Researcher: A tyrosine stands out on a loop, in a site otherwise built from helices. The site belongs to a tetratricopeptide repeat protein from Sulfurimonas sp., and the design is a 64-residue minibinder.

Target: MYDEVLKDYPNAIKWYKKAIQKGDVDAINNLAILYKEQKDYPNAIKWYKKAIKKGHIDARKSLGLLYHQQKDKLNSATYMMGMIGHPYTKERVLGLLRDDWKIDEPTLKKAYKLQKTLVPNPYTGGID

Starting binder: QRTPASYSGADSPESALRFLREFKRLSEDEPLTDDELDAIQFVGDLWDNAGVKALAAEILERAQ

In silico complex, binder last:
């Protein structure tokens, strides 16, 4: 049943692609997760970006975390900032970026501007 | 005094597990503060990792 589907990546991909054809936005995010689990990071990033454009909120967090693992500070900050208000507080997200991920202010300012063009309904409250 | 809530569990699932194990150990000496419990909840929510989520939930449940 689901155990065989979860173990069989080619069939799971086929199933998610069928659900995507029917407009299932969660299936887009699940397909990205499946590619990430296979360490196919180019495809994981591609499908996370599609999920974000279709309004999937948690895909912002997932893509931010993936870019952080790849040590891409600008892109990790960009997509993680998209989580402010969805549901994370400004304080929690900026604290993570500044104190845990140690991203400098010039990069955070670039990420703030960039996320306003890349995520639907972005954070607009400033990062002072 | 105990290490402030600046312990990082936000680098990887492994860093999250290390963070949570440290606070579980510390909770045996003193009750966790509200700031510490909030940080544990955030780390548990941040990572899509069953081990991280289970350990965070265990610590939070025992603190009730």
């Amino acid at each position: 049943m689901y155990d065989e589907v979860l173990k069989d990546y080619p069939n799971a991909i086929k199933w998610y692609k069928k659900a995507i054809q029917k407009g299932d936005v969660d299936a887009i995010n699940n397909l990205a997760i499946l590619y990430k689990e296979q360490k196919d990071y180019p495809n994981a990033i591609k499908w996370y970006k599609k999920a974000i454009k279709k309004g999937h909120i948690d895909a912002r967090k997932s893509l931010g975390l993936l870019y952080h693992q790849q040590k891409d500070k600008l892109n990790s900050a960009t997509y993680m900032m998209g989580m402010i208000g969805h549901p994370y507080t400004k304080e929690r997200v900026l604290g993570l970026l500044r104190d845990d991920w140690k991203i400098d202010e010039p990069t955070l300012k670039k990420a703030y501007k960039l996320q306003k063009t890349l995520v639907p309904n972005p954070y607009t409250g400033g990062i002072d | 005094q105990r290490t402030p809530a600046s312990y990082s569990g936000a680098d990887s699932p492994e860093s999250a597990l290390r963070f949570l194990r440290e606070f579980k150990r510390l909770s045996e000496d003193e009750p966790l503060t509200d700031d510490e419990l909030d940080a544990i909840q955030f780390v548990g929510d941040l990572w899509d990792n069953a081990g991280v989520k289970a350990l965070a939930a265990e610590i939070l449940e025992r603190a009730q």

How do they meet?

Modeller: Every structure here, and every gain, loss or tie, is a computed estimate rather than a measurement. That tyrosine is the target's Y88. On the binder's second helix, F42 rests against Y88, R92 and L96, D45 hydrogen-bonds to Y88 and K61, L46 touches K61, L65 and L96, and D38 forms a salt bridge with R92. Binder loop residues A10 and D11 hydrogen-bond to the target's W101 and H68, respectively.

Researcher: Taking changes as the binder's, and comparing each candidate with the running best, does it bind better with D11L and F42H?

Modeller: No, it is predicted to bind far worse. No reliable pose emerges. Leucine cannot supply D11's side-chain hydrogen bond to the target's H68, and histidine is more polar than the ring that lay against Y88, R92 and L96. Either could matter.

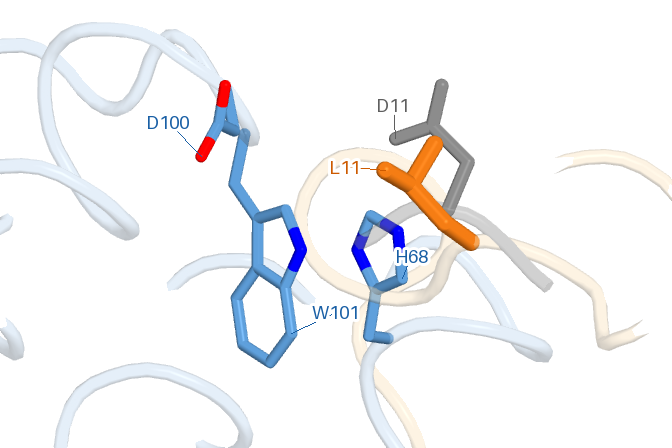
D11L overlaid on the earlier pose near H68, D100 and W101, with the old side chain gray, the new one orange and target residues blue. Dashes in these pictures mark polar contacts in a single prediction; the description keeps to bonds found in a majority of the models.

Researcher: Is binding stronger or weaker with F42A and D45W?

Modeller: Much weaker, by prediction. The binder's placement becomes uncertain. Alanine removes the ring at 42, while tryptophan puts bulk where aspartate bonded to the target's Y88, so both probably disturb the same patch.

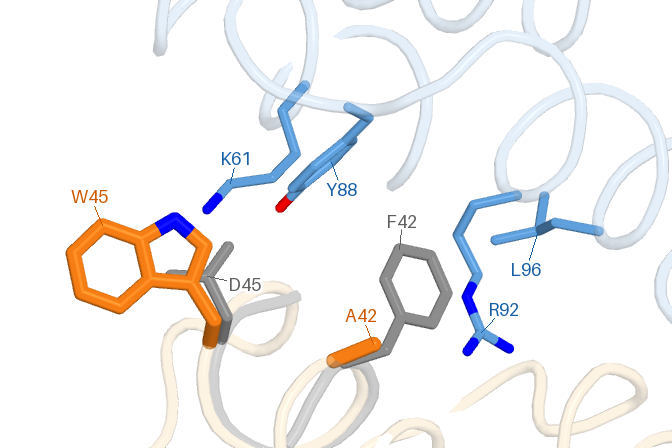
F42A and D45W overlaid on the earlier pose near K61, Y88, R92 and L96.

Researcher: Is the effect of A10T and F42Y on affinity positive, negative or null?

Modeller: Strongly negative in the model. Without a dependable pose, I can only infer that tyrosine's hydroxyl suits F42's snug position poorly, or that branched threonine disturbs the loop beside the target's L96 and D100.

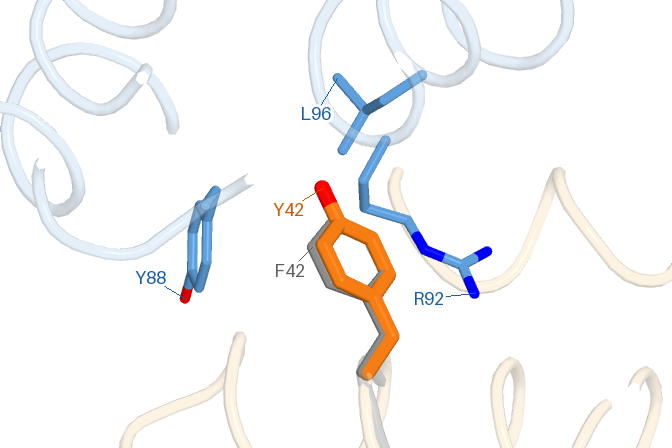
F42Y overlaid on the earlier pose near Y88, R92 and L96.

Researcher: How does a candidate with A10L, A39S and D45E fare?

Modeller: About equally, the prediction says. L10 keeps alanine's contacts, S39 still only grazes the target's R92, and E45 retains backbone hydrogen bonds with K61 and Y88. The binder's D38 gains a backbone bond with R92, while F42 loses L96. The starting design stays the running best.

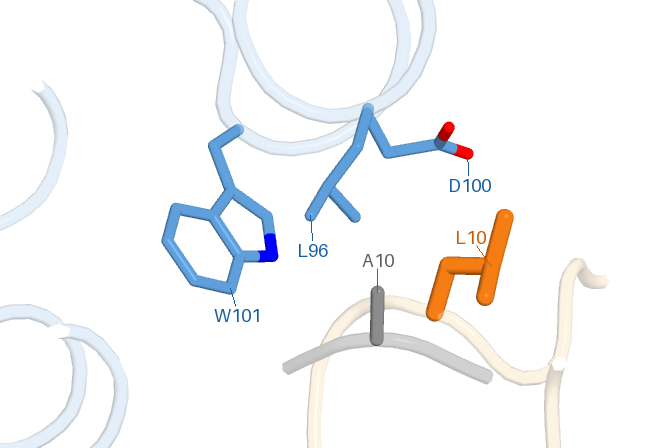
A10L beside the target's L96, D100 and W101.

Researcher: Are F42L and L46M a gain or a loss?

Modeller: A large predicted loss. No convincing complex forms. Both replacements are hydrophobic, which suggests that the surface around the target's Y88, L65 and L96 needs a particular shape as well.

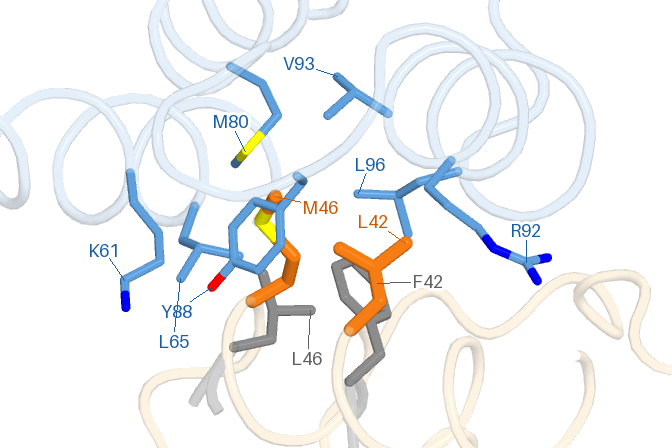
F42L and L46M among target residues including L65, Y88, R92 and L96.

Researcher: Is binding preserved, improved or reduced following P13A, D38N and W47Q?

Modeller: Reduced, as computed. The pose is unreliable. P13, in the first helix, had no lasting target contact, but N38 lacks the charge that paired with the target's R92, and Q47 lacks the ring that leaned on L65.

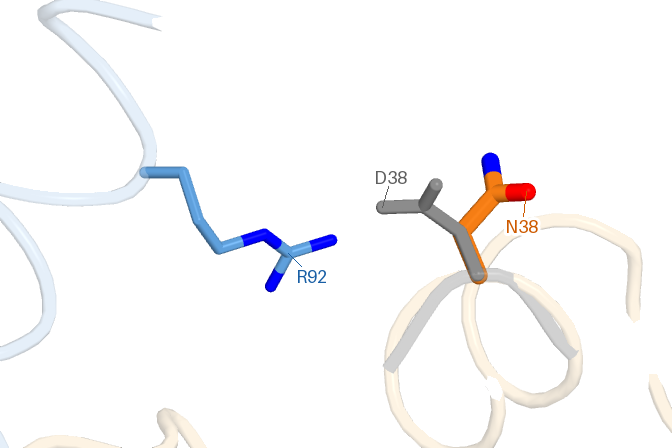
D38N overlaid on the earlier pose near R92.

Researcher: Does it bind better with F42H, D45E and D48N?

Modeller: No, far worse in the prediction. It finds no settled position. E45 was tolerated in an earlier combination and loop residue D48 had no stable contact, so suspicion falls on losing F42's hydrophobic ring, though nothing isolates it.

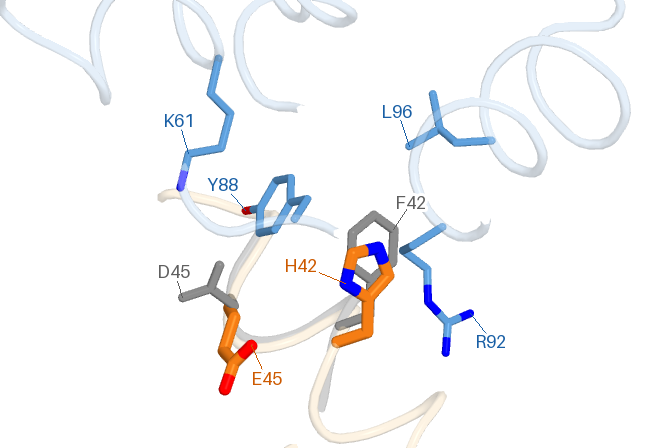
F42H and D45E overlaid on the earlier pose near K61, Y88, R92 and L96.

Researcher: Stronger or weaker with A39E and L46W?

Modeller: Much weaker predicted binding. The docking is uncertain. A39 only brushed the target's R92, and any attraction glutamate might add does not rescue the pair. Tryptophan may be too large for leucine's place among K61, L65 and L96.

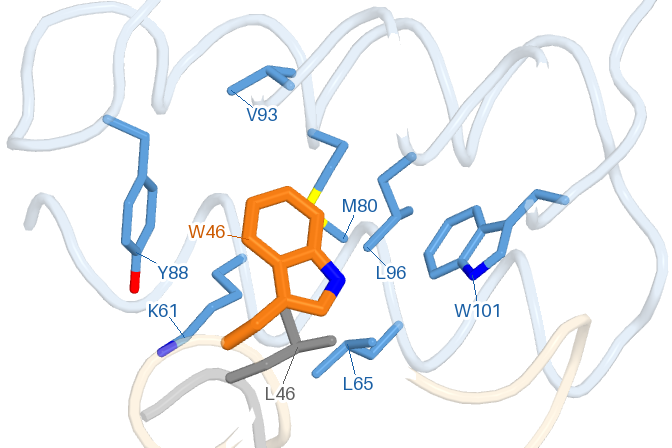
L46W among target residues including K61, L65, M80 and L96.

Researcher: What effect do S8N, F42W and L46Q have on affinity?

Modeller: A strongly negative one, computationally. There is no trustworthy pose. Loop residue S8 touched the target's D100, but the likelier trouble is enlarging the ring at 42 while making 46 polar, since both lay against L96.

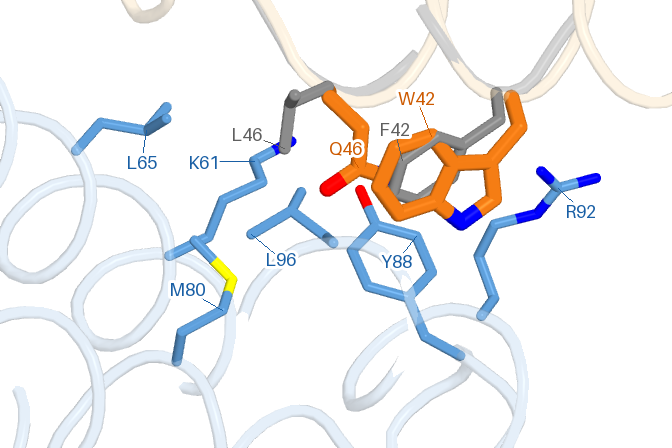
F42W and L46Q overlaid on the earlier pose near K61, L65, Y88 and L96.

Researcher: How does the candidate with D11A and F42H fare?

Modeller: Far worse, by prediction. Again no clear arrangement emerges. Alanine, like leucine, has no side-chain bond to offer the target's H68, but both came with F42H, so the causes remain entangled.

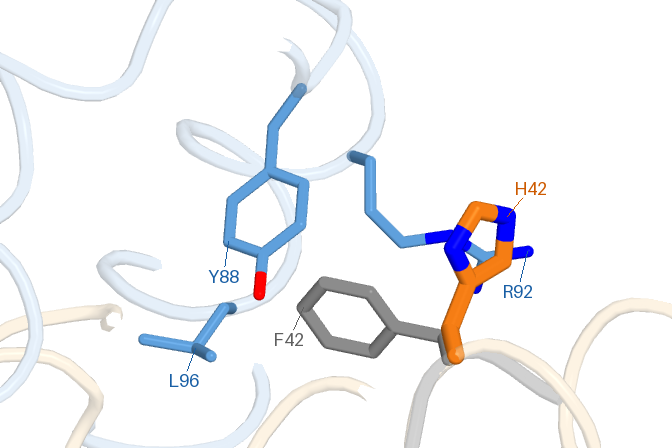
F42H overlaid on the earlier pose near Y88, R92 and L96.

Researcher: Gain or loss with Y7K and L46I?

Modeller: A large predicted gain. The pose shifts, with I46 touching the target's K61 and Y88 and leaving L65 and L96. Loop residue K7 grazes D99 and D100, where tyrosine had no steady contact. The binder's D35 and D48 gain salt bridges to R92 and K36, respectively, and W47 reaches H68, while A10 stops resting on L96 and D100. Isoleucine's branching near the backbone may favor this seating, though K7 could contribute. Both changes enter the running best.

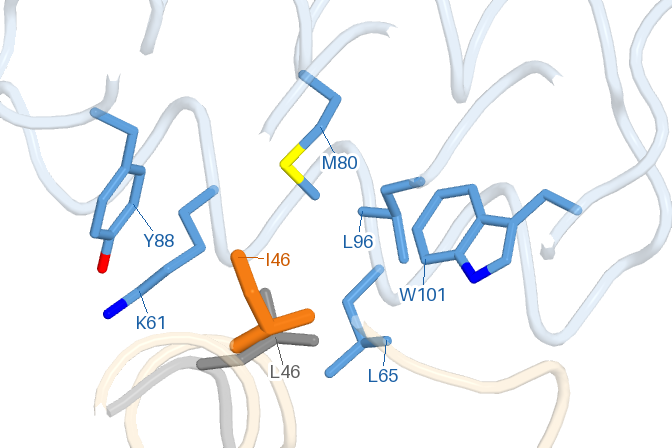
L46I among target residues including K61, L65, Y88 and L96.

Researcher: Is binding preserved, improved or reduced following D35E, D45N and I46L?

Modeller: Greatly reduced in the model. L46 returns to the target's L65 and L96, and N45 keeps aspartate's contacts. But E35 only skims R92, losing the salt bridge and backbone bond, and the binder's W47 and D48 let go of H68 and K36. This resembles a return to the earlier seating.

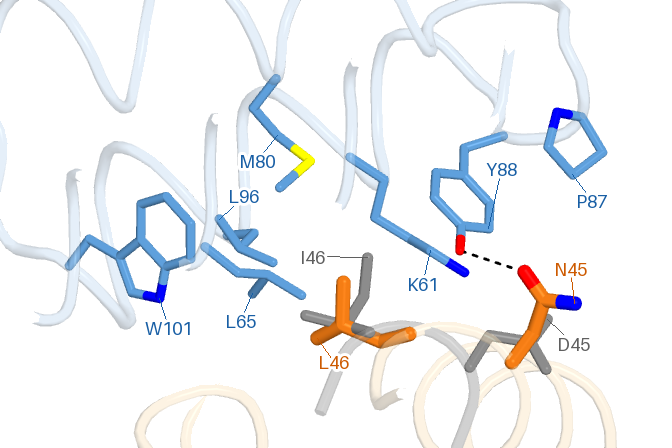
I46L and D45N among target residues including K61, L65, Y88 and L96.

Researcher: Does it bind better with I46L and E61R?

Modeller: No, it is predicted to bind worse. The binder's position 61, in its third helix, makes no lasting contact either way. Leucine again trades the target's Y88 for L65 and L96, and the binder loses its D35 bridge to R92, D45 side-chain bond to Y88 and W47 contact with H68. Both reversions point toward isoleucine, though neither comes alone.

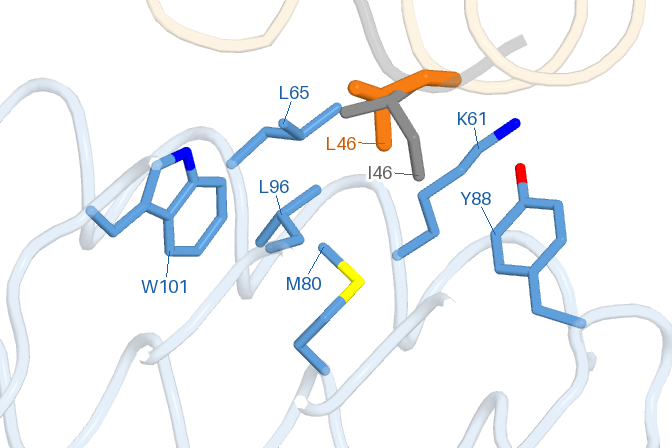
I46L among target residues including K61, L65, Y88 and L96.

Researcher: Stronger or weaker with A10V, Q41R and D48E?

Modeller: Stronger, as computed. E48 keeps the salt bridge to the target's K36, adds a hydrogen bond to S62 and nestles against S62 and L65, plausibly through its extra length. V10's backbone bond goes to D100 instead of W101, and helix position 41 still has no steady contact. The binder's K53 comes near the target's like-charged K61, a possible cost. The changes share the credit and all join the running best.

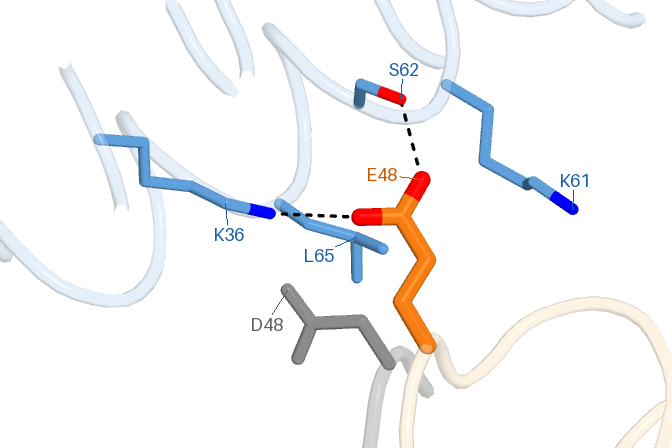
D48E beside the target's K36, K61, S62 and L65.

Researcher: Is the effect of D38E, A39W and D45I positive, negative or null?

Modeller: Strongly negative in the prediction. The pose becomes doubtful. Isoleucine cannot make D45's side-chain bond to the target's Y88, and a longer acid beside a bulky tryptophan may crowd R92.

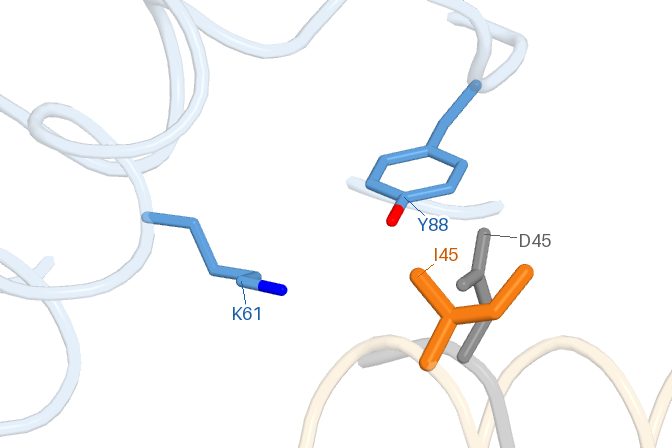
D45I beside the target's K61 and Y88.

Researcher: How does a candidate with D11E and D38S fare?

Modeller: Far worse, the model suggests. It cannot be placed with confidence. Serine gives up the salt bridge to the target's R92. D11 now holds H68 through a backbone bond, so the contacts don't show what glutamate would spoil.

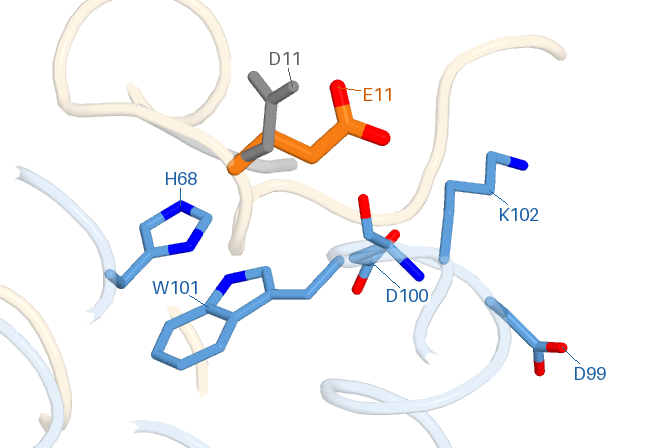
D11E overlaid on the earlier pose near target residues including H68, D100 and W101.

Researcher: Are A39F and I46F a gain or a loss?

Modeller: A large computed loss. No firm pose results. I46 fits against the target's K61, M80 and Y88, and A39 sits just beside R92. Either spot may lack room for a ring.

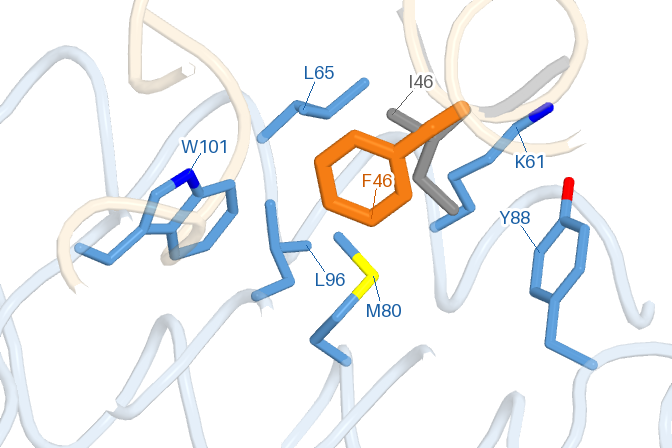
I46F overlaid on the earlier pose near target residues including K61, M80 and Y88.

Researcher: Is binding preserved, improved or reduced following V10Y and D11S?

Modeller: Sharply reduced, by prediction. The complex is poorly defined. These positions made backbone bonds with the target's D100 and H68, which need no particular side chain, so altered loop shape or crowding is only a guess.

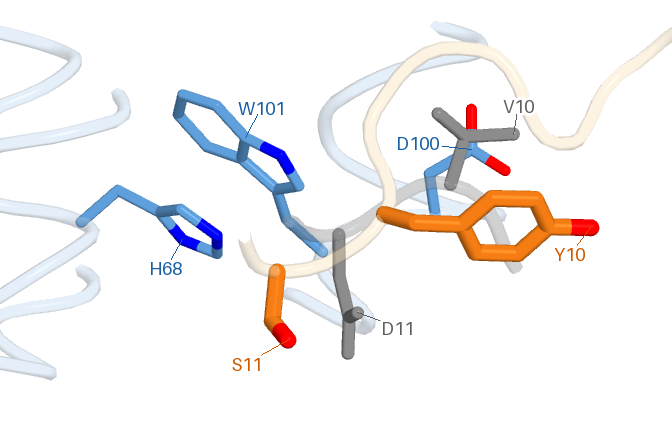
V10Y and D11S beside the target's H68, D100 and W101.

Researcher: Does it bind better with D11H, D38H and D45E?

Modeller: No, far worse in the model. No credible pose appears. Histidine removes the negative charge facing the target's R92 and alters the loop at H68. E45 was tolerated before, although in the earlier seating.

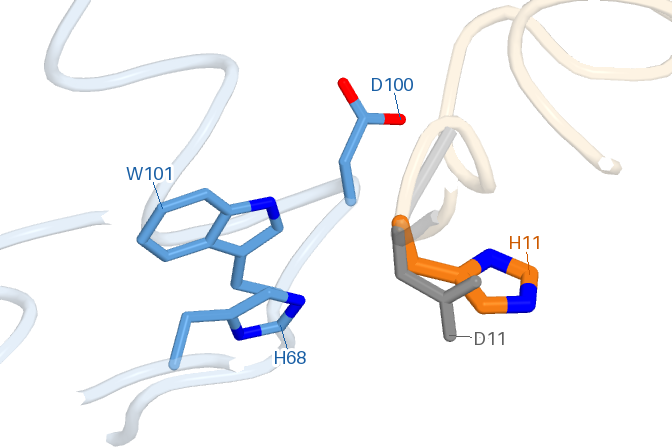
D11H overlaid on the earlier pose near H68, D100 and W101.

Researcher: Which design is best overall?

Modeller: The one carrying Y7K, A10V, Q41R, L46I and D48E. It is predicted to bind far better than the start, with a confidently modelled interface.

Final binder: QRTPASKSGVDSPESALRFLREFKRLSEDEPLTDDELDAIRFVGDIWENAGVKALAAEILERAQ

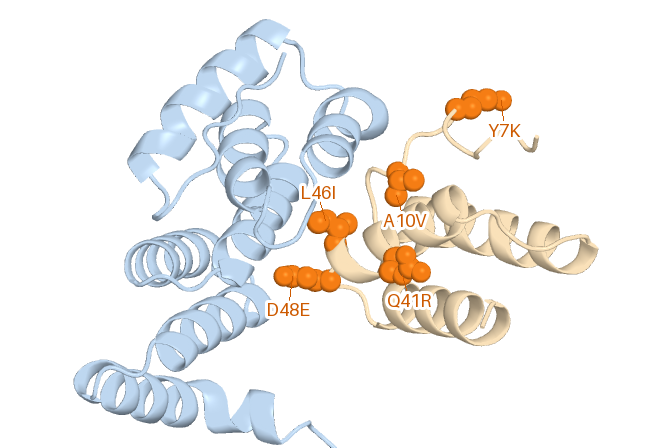
The final complex, with the target pale blue, the binder pale orange and side chains that differ from the start as orange spheres.

Researcher: What does this target want from a binder?

Modeller: The predictions favor a hydrophobic center edged with acids. The binder's phenylalanine at 42 covers the target's Y88, R92 and L96, isoleucine at 46 fits K61, M80 and Y88, and tryptophan at 47 spans L65, H68 and W101. Aspartates at 35 and 38 pair with R92, a hydrogen-bonding side chain such as aspartate at 45 meets Y88, and glutamate at 48 reaches K36 and S62. Valine at 10 and aspartate at 11 provide the loop's backbone bonds.

They disfavor replacing F42 or D11, removing the charge at 38, putting aromatic or polar residues at 46, and placing large hydrophobic residues at 39 or 45. Each of those changes came with others, so the preferences are inferred from combinations.